# Editing a minibinder against a phytase-like domain-containing protein from Didymosphaeriaceae

Target sequence: MRTSHLHTIQSPSPIFNMYTFITLTALFAASLAAPAKHARQTLPTLNFAVSNDASGANVGSSILADGNAVTFLHDFAGTALDRNGRIIATSIQSTSNGAGIFCIIRDGEGKQVGLLNEQKTFADLDGQESAVETDVSDFTLLCEA

Starting binder sequence: MEKRVKLNESFESKISKVKSLGYPYVKYDVQPNFLNARFYDPEGKVKGKLHILLLSDGSANVNVVAVKGHEKEMKKVFEEVIKVLEG

Predicted starting complex, target first:
Amino acid sequence: MRTSHLHTIQSPSPIFNMYTFITLTALFAASLAAPAKHARQTLPTLNFAVSNDASGANVGSSILADGNAVTFLHDFAGTALDRNGRIIATSIQSTSNGAGIFCIIRDGEGKQVGLLNEQKTFADLDGQESAVETDVSDFTLLCEA
Amino acid sequence: MEKRVKLNESFESKISKVKSLGYPYVKYDVQPNFLNARFYDPEGKVKGKLHILLLSDGSANVNVVAVKGHEKEMKKVFEEVIKVLEG
Repeated sequence: MRTSHLHTIQSPSPIFNMYTFITLTALFAASLAAPAKHARQTLPTLNFAVSNDASGANVGSSILADGNAVTFLHDFAGTALDRNGRIIATSIQSTSNGAGIFCIIRDGEGKQVGLLNEQKTFADLDGQESAVETDVSDFTLLCEA
Repeated sequence: MEKRVKLNESFESKISKVKSLGYPYVKYDVQPNFLNARFYDPEGKVKGKLHILLLSDGSANVNVVAVKGHEKEMKKVFEEVIKVLEG
């Protein structure tokens, strides 16, 4: 059990940088309680579809705008996008309006590769102008209202 | 390719006019709030897709994706659809 060391610098925060003067339990408990505002309202849902535009596969899904990230593997395993246990796709698009919803798509290393919101209803997942099949299994979608 | 378009008619009416453009080798999925169209060549290979989504303010977003080698044709589709939607 580590009692000291700071993950210095380069550590992004997620193991969630343990501050030496704050006990783990108190900090985590406070963080988990923070989103009471969302719990008091029906949170909106974004409907969307992920496509492999080179193969023609297109699979719809939805995500609650509650700030929790969902992997593409989790959402699309066993669908037409699943190729031998990996999710192969090129793009994502909204199939409902996104009023009040902000979404970020990140790659498996956490780098933002796209976004969806009320004005931006399409994002490339492959980084190319033309459709190029890309393994997006470890990408995540996170939406918040 | 993406563009937001103000609609001067109902979404359903505009979608009907888009389909009336008569593109060959296309499969449509039409719902009350969006249209997907997948374009194929005569051999059944995908050329690209068109997506039109109705937004909460009554405008629509138009998105077109081209498979490599079909960029000019799909850009023409994009421009023609925009003209129909803009009226």

Every structure and binding effect described here was predicted, and none was measured.

## V65T

In the starting design, the first reference, binder V65 lay in strand 5 against target D53 and F122. Threonine there was predicted to weaken binding. The variant could not be docked reliably, perhaps because a hydroxyl is a poor substitute for a methyl beside an aromatic ring.

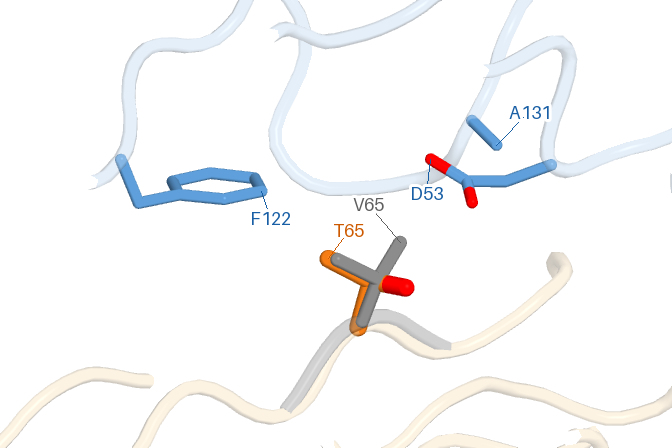
V65T overlaid on the reference pose near target D53, F122 and A131, with the old side chain gray, the new one orange and target residues blue. Here and below, any dashes link polar atoms that lie close in one sampled model; only those that persist from model to model count as bonds in the text.

## F34A

Binder F34, in strand 3, rested on target T95. With alanine, predicted affinity was much lower. No convincing complex emerged, suggesting that the ring supplied nonpolar contact that a lone methyl could not.

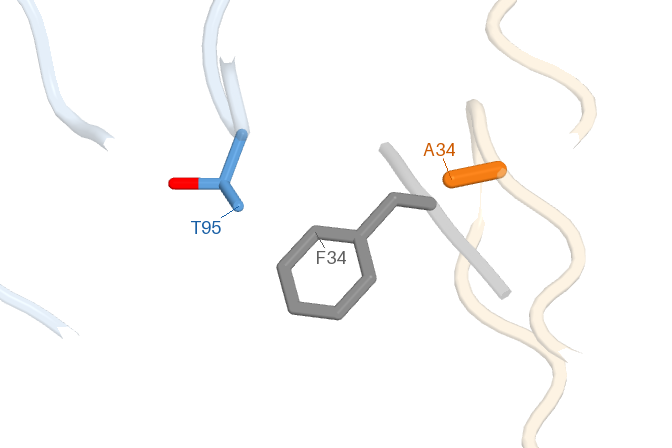
F34A beside target T95.

## F34A+S56E

This variant paired the removal of the ring over target T95 with an edit to binder S56, a loop residue that touched target N97 and hydrogen-bonded to E118. The pair was predicted to be very harmful, and its pose was uncertain. Glutamate might repel target E118, but F34A alone could account for the result.

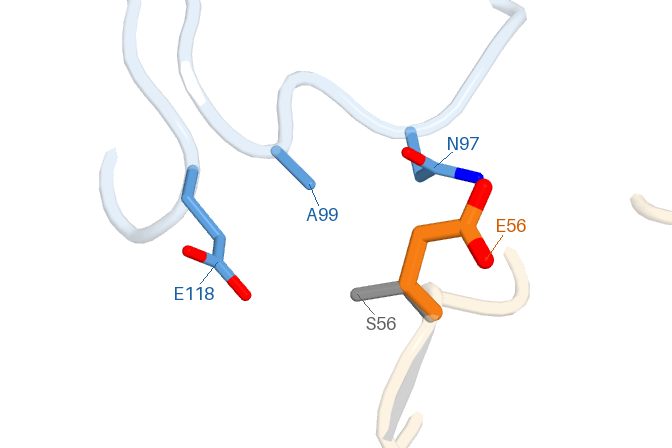
S56E overlaid on the reference pose near target N97, A99 and E118.

## L53E

Binder L53, in strand 4, nestled against target S94, T95, S96 and T121. Glutamate was predicted to diminish binding sharply. No dependable pose was found, probably because this patch offers no positive partner for a partly buried carboxylate.

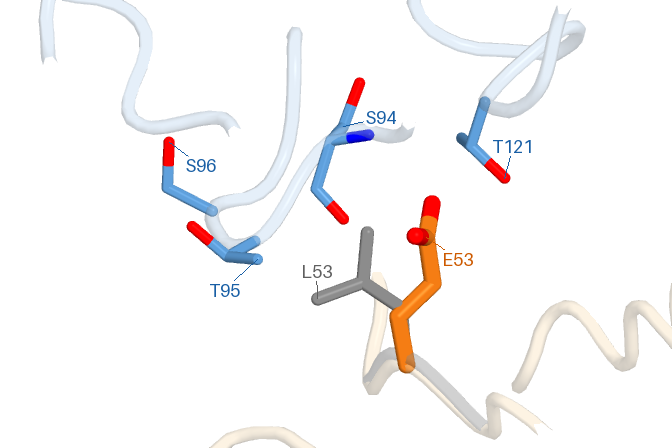
L53E overlaid on the reference pose among target S94, T95, S96 and T121.

## N61F

From strand 5, binder N61 hydrogen-bonded to target T121 and the backbone of Q119. Predicted binding was weaker with phenylalanine. The binder's placement became uncertain, plausibly because the ring could make neither bond.

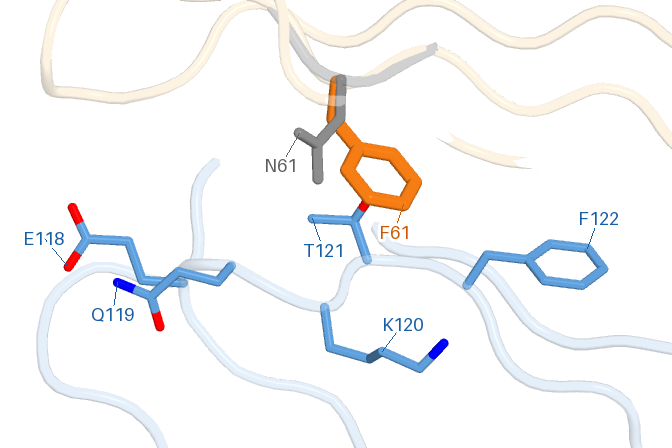
N61F overlaid on the reference pose beside target residues E118 to F122.

## A66I

Binder A66, also in strand 5, shared a backbone-to-backbone hydrogen bond with target A131. Isoleucine was predicted to weaken binding greatly. The complex was poorly defined. Isoleucine retains the same backbone groups, so its bulk may have disturbed the local fit.

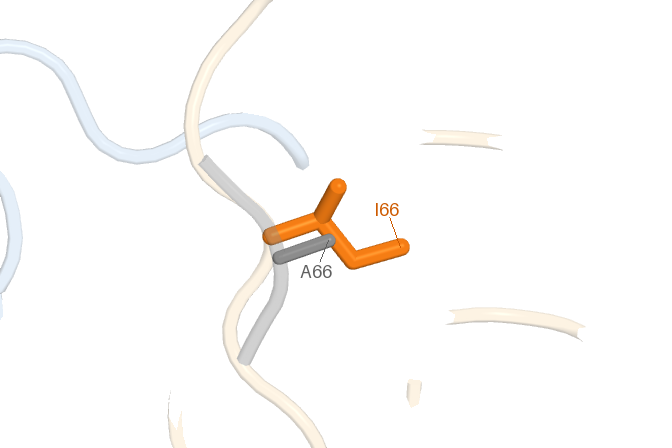
A66I, with no target residue close enough to draw.

## A66L

Leucine was next tried at the same backbone contact with target A131. Predicted affinity was far lower, again without a trustworthy pose. Since leucine branches farther from the backbone than isoleucine, size seemed a likelier cause than branching.

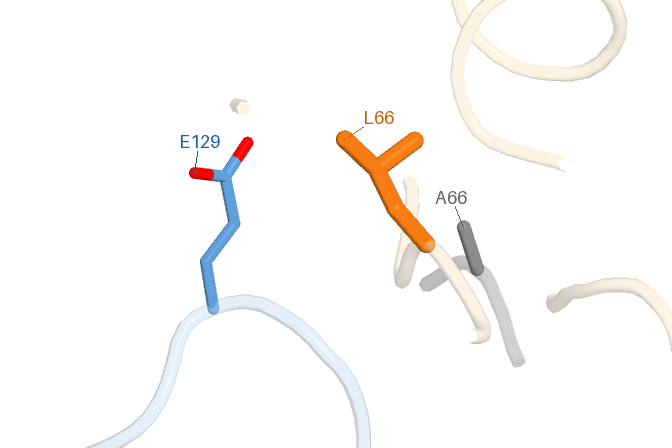
A66L near target E129.

## L53F

This edit put an aromatic ring where binder L53 met target S94, T95, S96 and T121. It was predicted to boost binding substantially, and the variant became the reference. F53 touched the same residues, and its broad face probably covered them more fully. Binder V65 gained contact with target A131, while binder H51 lost its hydrogen bond to the target S94 backbone, binder N63 its bond to target T121, and binder S56 its packing with target N97.

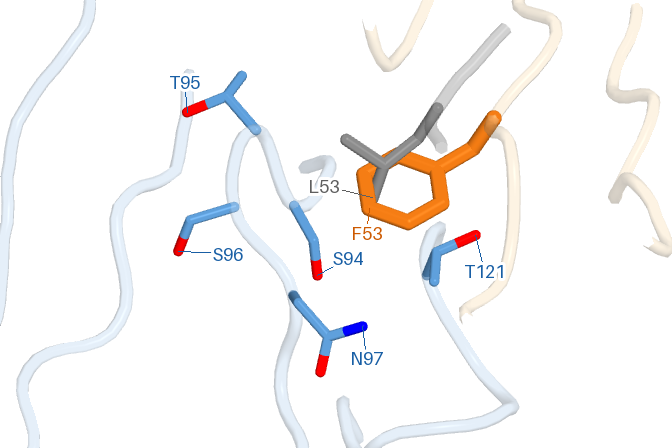
L53F beside target residues S94 to N97 and T121.

## F34N+K68H

Binder F34 covered target T95, while K68, in a binder loop, only grazed target S130 and A131. Together, the edits were predicted to be harmful. N34 scarcely reached target T95, and H68 just brushed S130. Reduced cover of the threonine was a plausible cause, though the edits were not separated.

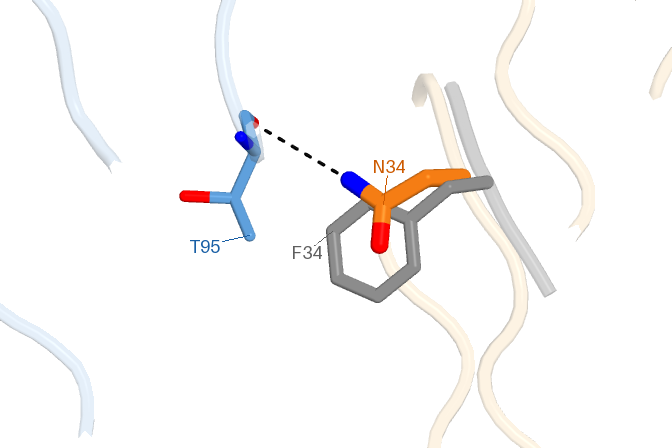
F34N beside target T95.

## N63D

Binder N63, in strand 5, leaned on target F122. Predicted binding was weaker with aspartate. The contact survived, so the cost may have come from placing a charge against the ring.

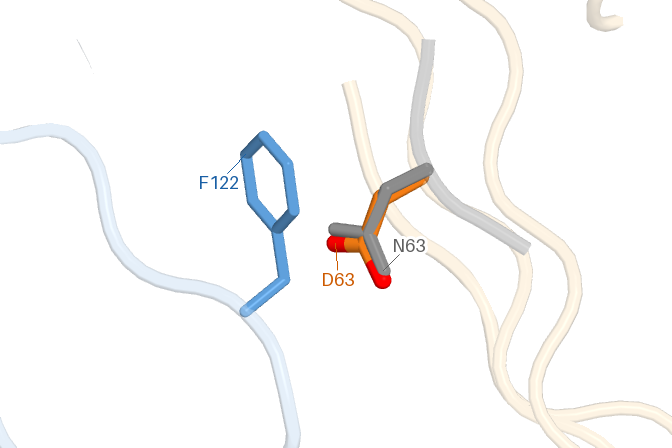
N63D beside target F122.

## N63L

Here a hydrophobic side chain replaced the binder amide next to target F122. Predicted affinity fell steeply. L63 still met the ring, but binder V65 lost contact with target A131. With both charged and nonpolar replacements disfavored, the site appeared to suit a neutral polar group, although the contacts did not show why.

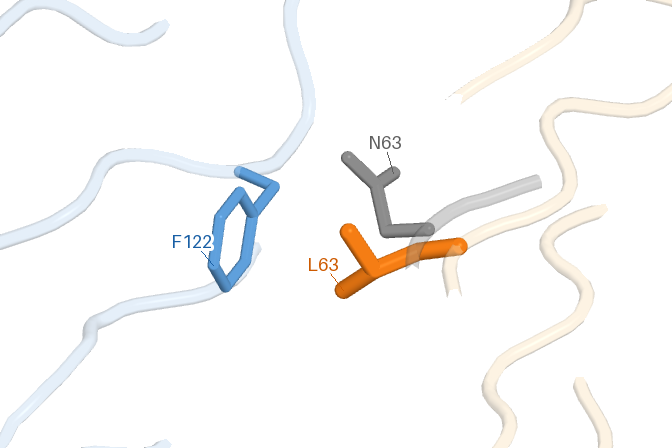
N63L beside target F122.

## F34L

Leucine replaced the binder ring lying over target T95. The edit was predicted to diminish binding. L34 kept the contact, but probably offered less surface than phenylalanine.

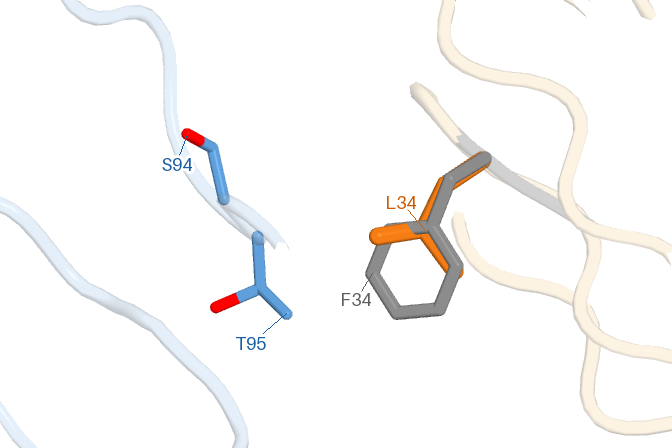
F34L beside target S94 and T95.

## F53Y+L55I

Both edits lay in binder strand 4, where F53 covered target S94, T95, S96 and T121, and L55 skimmed target E118, Q119 and T121. Predicted binding was far weaker, and the variant had no well-defined pose. The added hydroxyl or the altered branching may have spoiled the fit, but neither was tested alone.

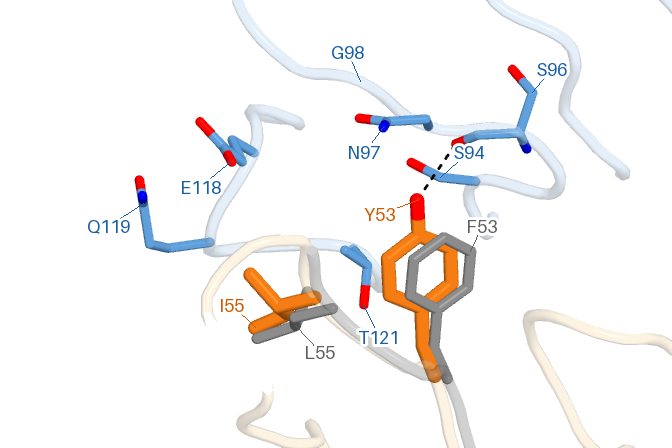
F53Y+L55I near target S94, S96, N97, E118, Q119 and T121.

## F53N

A small amide replaced binder F53 over target S94, T95, S96 and T121. This was predicted to be severely harmful. N53 held on to only target T121, and binder N61 lost its bond to the target Q119 backbone. Although lined with hydroxyl-bearing residues, the patch apparently favored broad nonpolar cover.

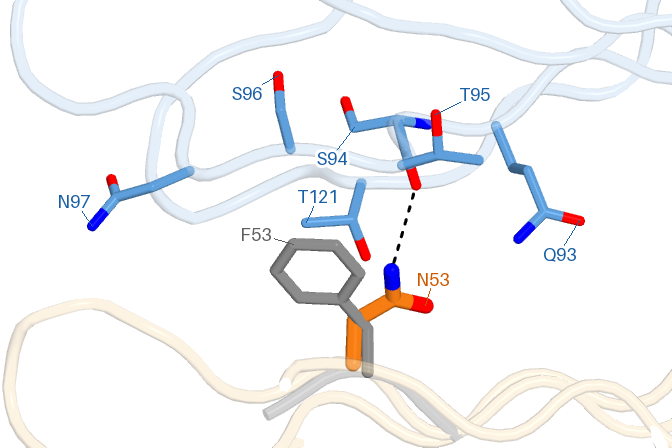
F53N beside target residues Q93 to N97 and T121.

## V46A

Binder V46 sat in a loop against target A54. Predicted affinity was higher with alanine, and this variant became the reference. A46 made only glancing contact with target D53 and A54. Binder R38, however, exchanged its hydrogen bond to the target G56 backbone for bonds to S51 and N58, and also settled against N58. Binder N36 lost a bond to target Q93. The smaller side chain may have let this edge of the interface seat better.

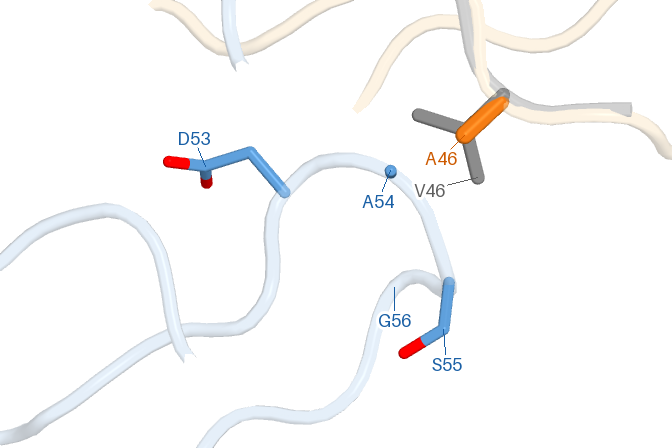
V46A beside target D53, A54, S55 and G56.

## A46W+F53Q

Binder A46 lightly touched target D53 and A54, and binder F53 spanned target S94, T95, S96 and T121. The combination was predicted to weaken binding drastically. No credible pose remained. Tryptophan may have crowded the loop, and glutamine probably shared asparagine's shortcomings, but their contributions could not be separated.

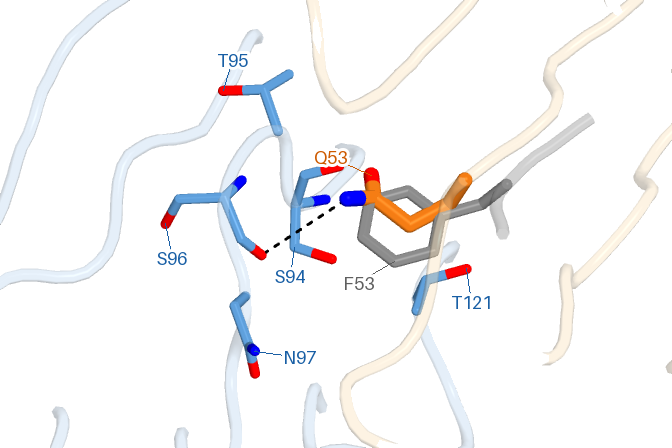
F53Q beside target residues S94 to N97 and T121.

## F34L+R38Y

In binder strand 3, F34 rested on target T95. R38 formed a salt bridge with target D53, hydrogen-bonded to S51 and N58, and lay against G56 and N58. The two edits together were predicted to strengthen binding, making this variant the reference.

L34 still touched target T95, while Y38 kept only a hydrogen bond to N58. Binder N36 and H51 gained bonds to target Q93. Binder K49 gave up its bond to target Q93 and its packing with D53, and met F122 instead. Binder N33 lost its bond to the target T95 backbone. The benefit may have come from this reorganization. F34L alone had been unfavorable in an earlier reference, but R38Y was never isolated, so the credit belonged to the pair.

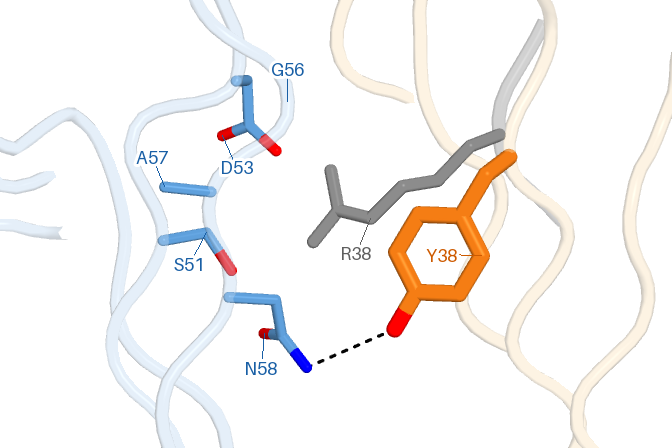
R38Y near target S51, D53, G56, A57 and N58.

## L34A

Alanine replaced the binder leucine touching target T95. Predicted binding was much weaker. A34 made no lasting target contact. Binder H51 lost its hold on target T121, and binder K49 left target F122 and regained its bond to Q93. As with F34A, the position seemed to need enough bulk to reach the threonine.

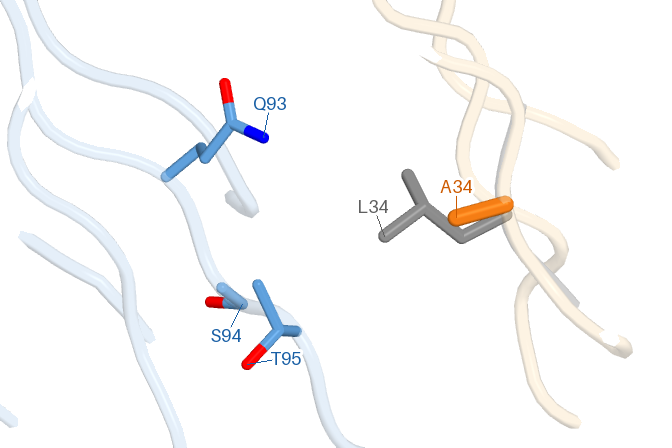
L34A near target Q93, S94 and T95.

## Y38S+A46E

Binder Y38 hydrogen-bonded to target N58, and binder A46 lay at the fringe of target D53, A54 and G56. These edits were predicted to diminish binding greatly, and the binder could not be placed with confidence. Serine may have been too short to reach target N58, or glutamate may have been repelled by D53.

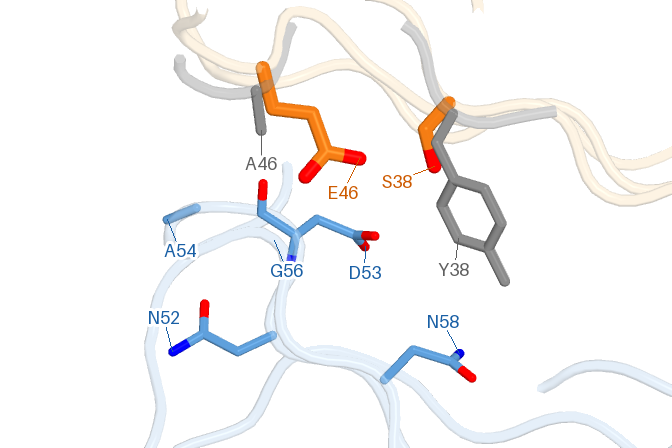
Y38S+A46E near target N52, D53, A54, G56 and N58.

## The best design

The best design carried F34L+R38Y+V46A+L53F. Its predicted binding was far stronger than that of the starting design, and its interface was modelled with confidence.

Final binder sequence: MEKRVKLNESFESKISKVKSLGYPYVKYDVQPNLLNAYFYDPEGKAKGKLHIFLLSDGSANVNVVAVKGHEKEMKKVFEEVIKVLEG

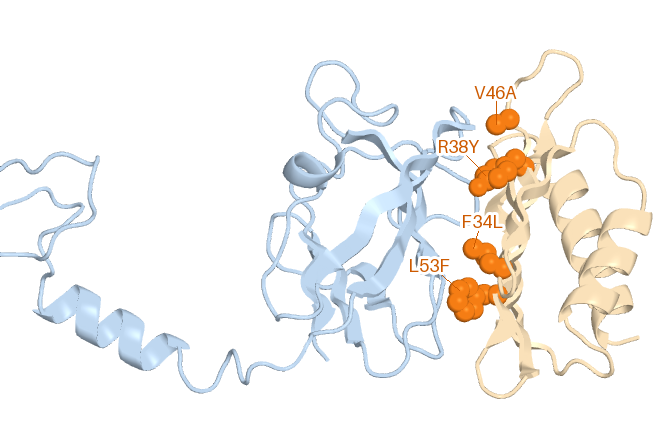
The final complex, with the target pale blue, the binder pale orange and side chains that differ from the start shown as orange spheres.

## What this target wants from a binder

The predictions favored nonpolar cover around target T95. That meant phenylalanine at binder position 53, spanning target S94, T95, S96 and T121, and a large hydrophobic residue at binder position 34: phenylalanine, or leucine when accompanied by Y38.

Along binder strand 5, they favored keeping N61 for its hydrogen bonds to target Q119 and T121, N63 and V65 against target F122, and a small A66 at the backbone bond to target A131. Alanine was also preferred to valine at binder position 46.

Polar contacts completed the modelled interface. Binder Y38 bonded to target N58, binder K49 to target S51, D53 and S91, and binder H51 to target Q93 and T121, although K49 and H51 were never varied.

The predictions argued against small polar or acidic residues at binder position 53, alanine at 34, bulky residues at 66, a ring at 61, a charge or leucine at 63, and threonine at 65.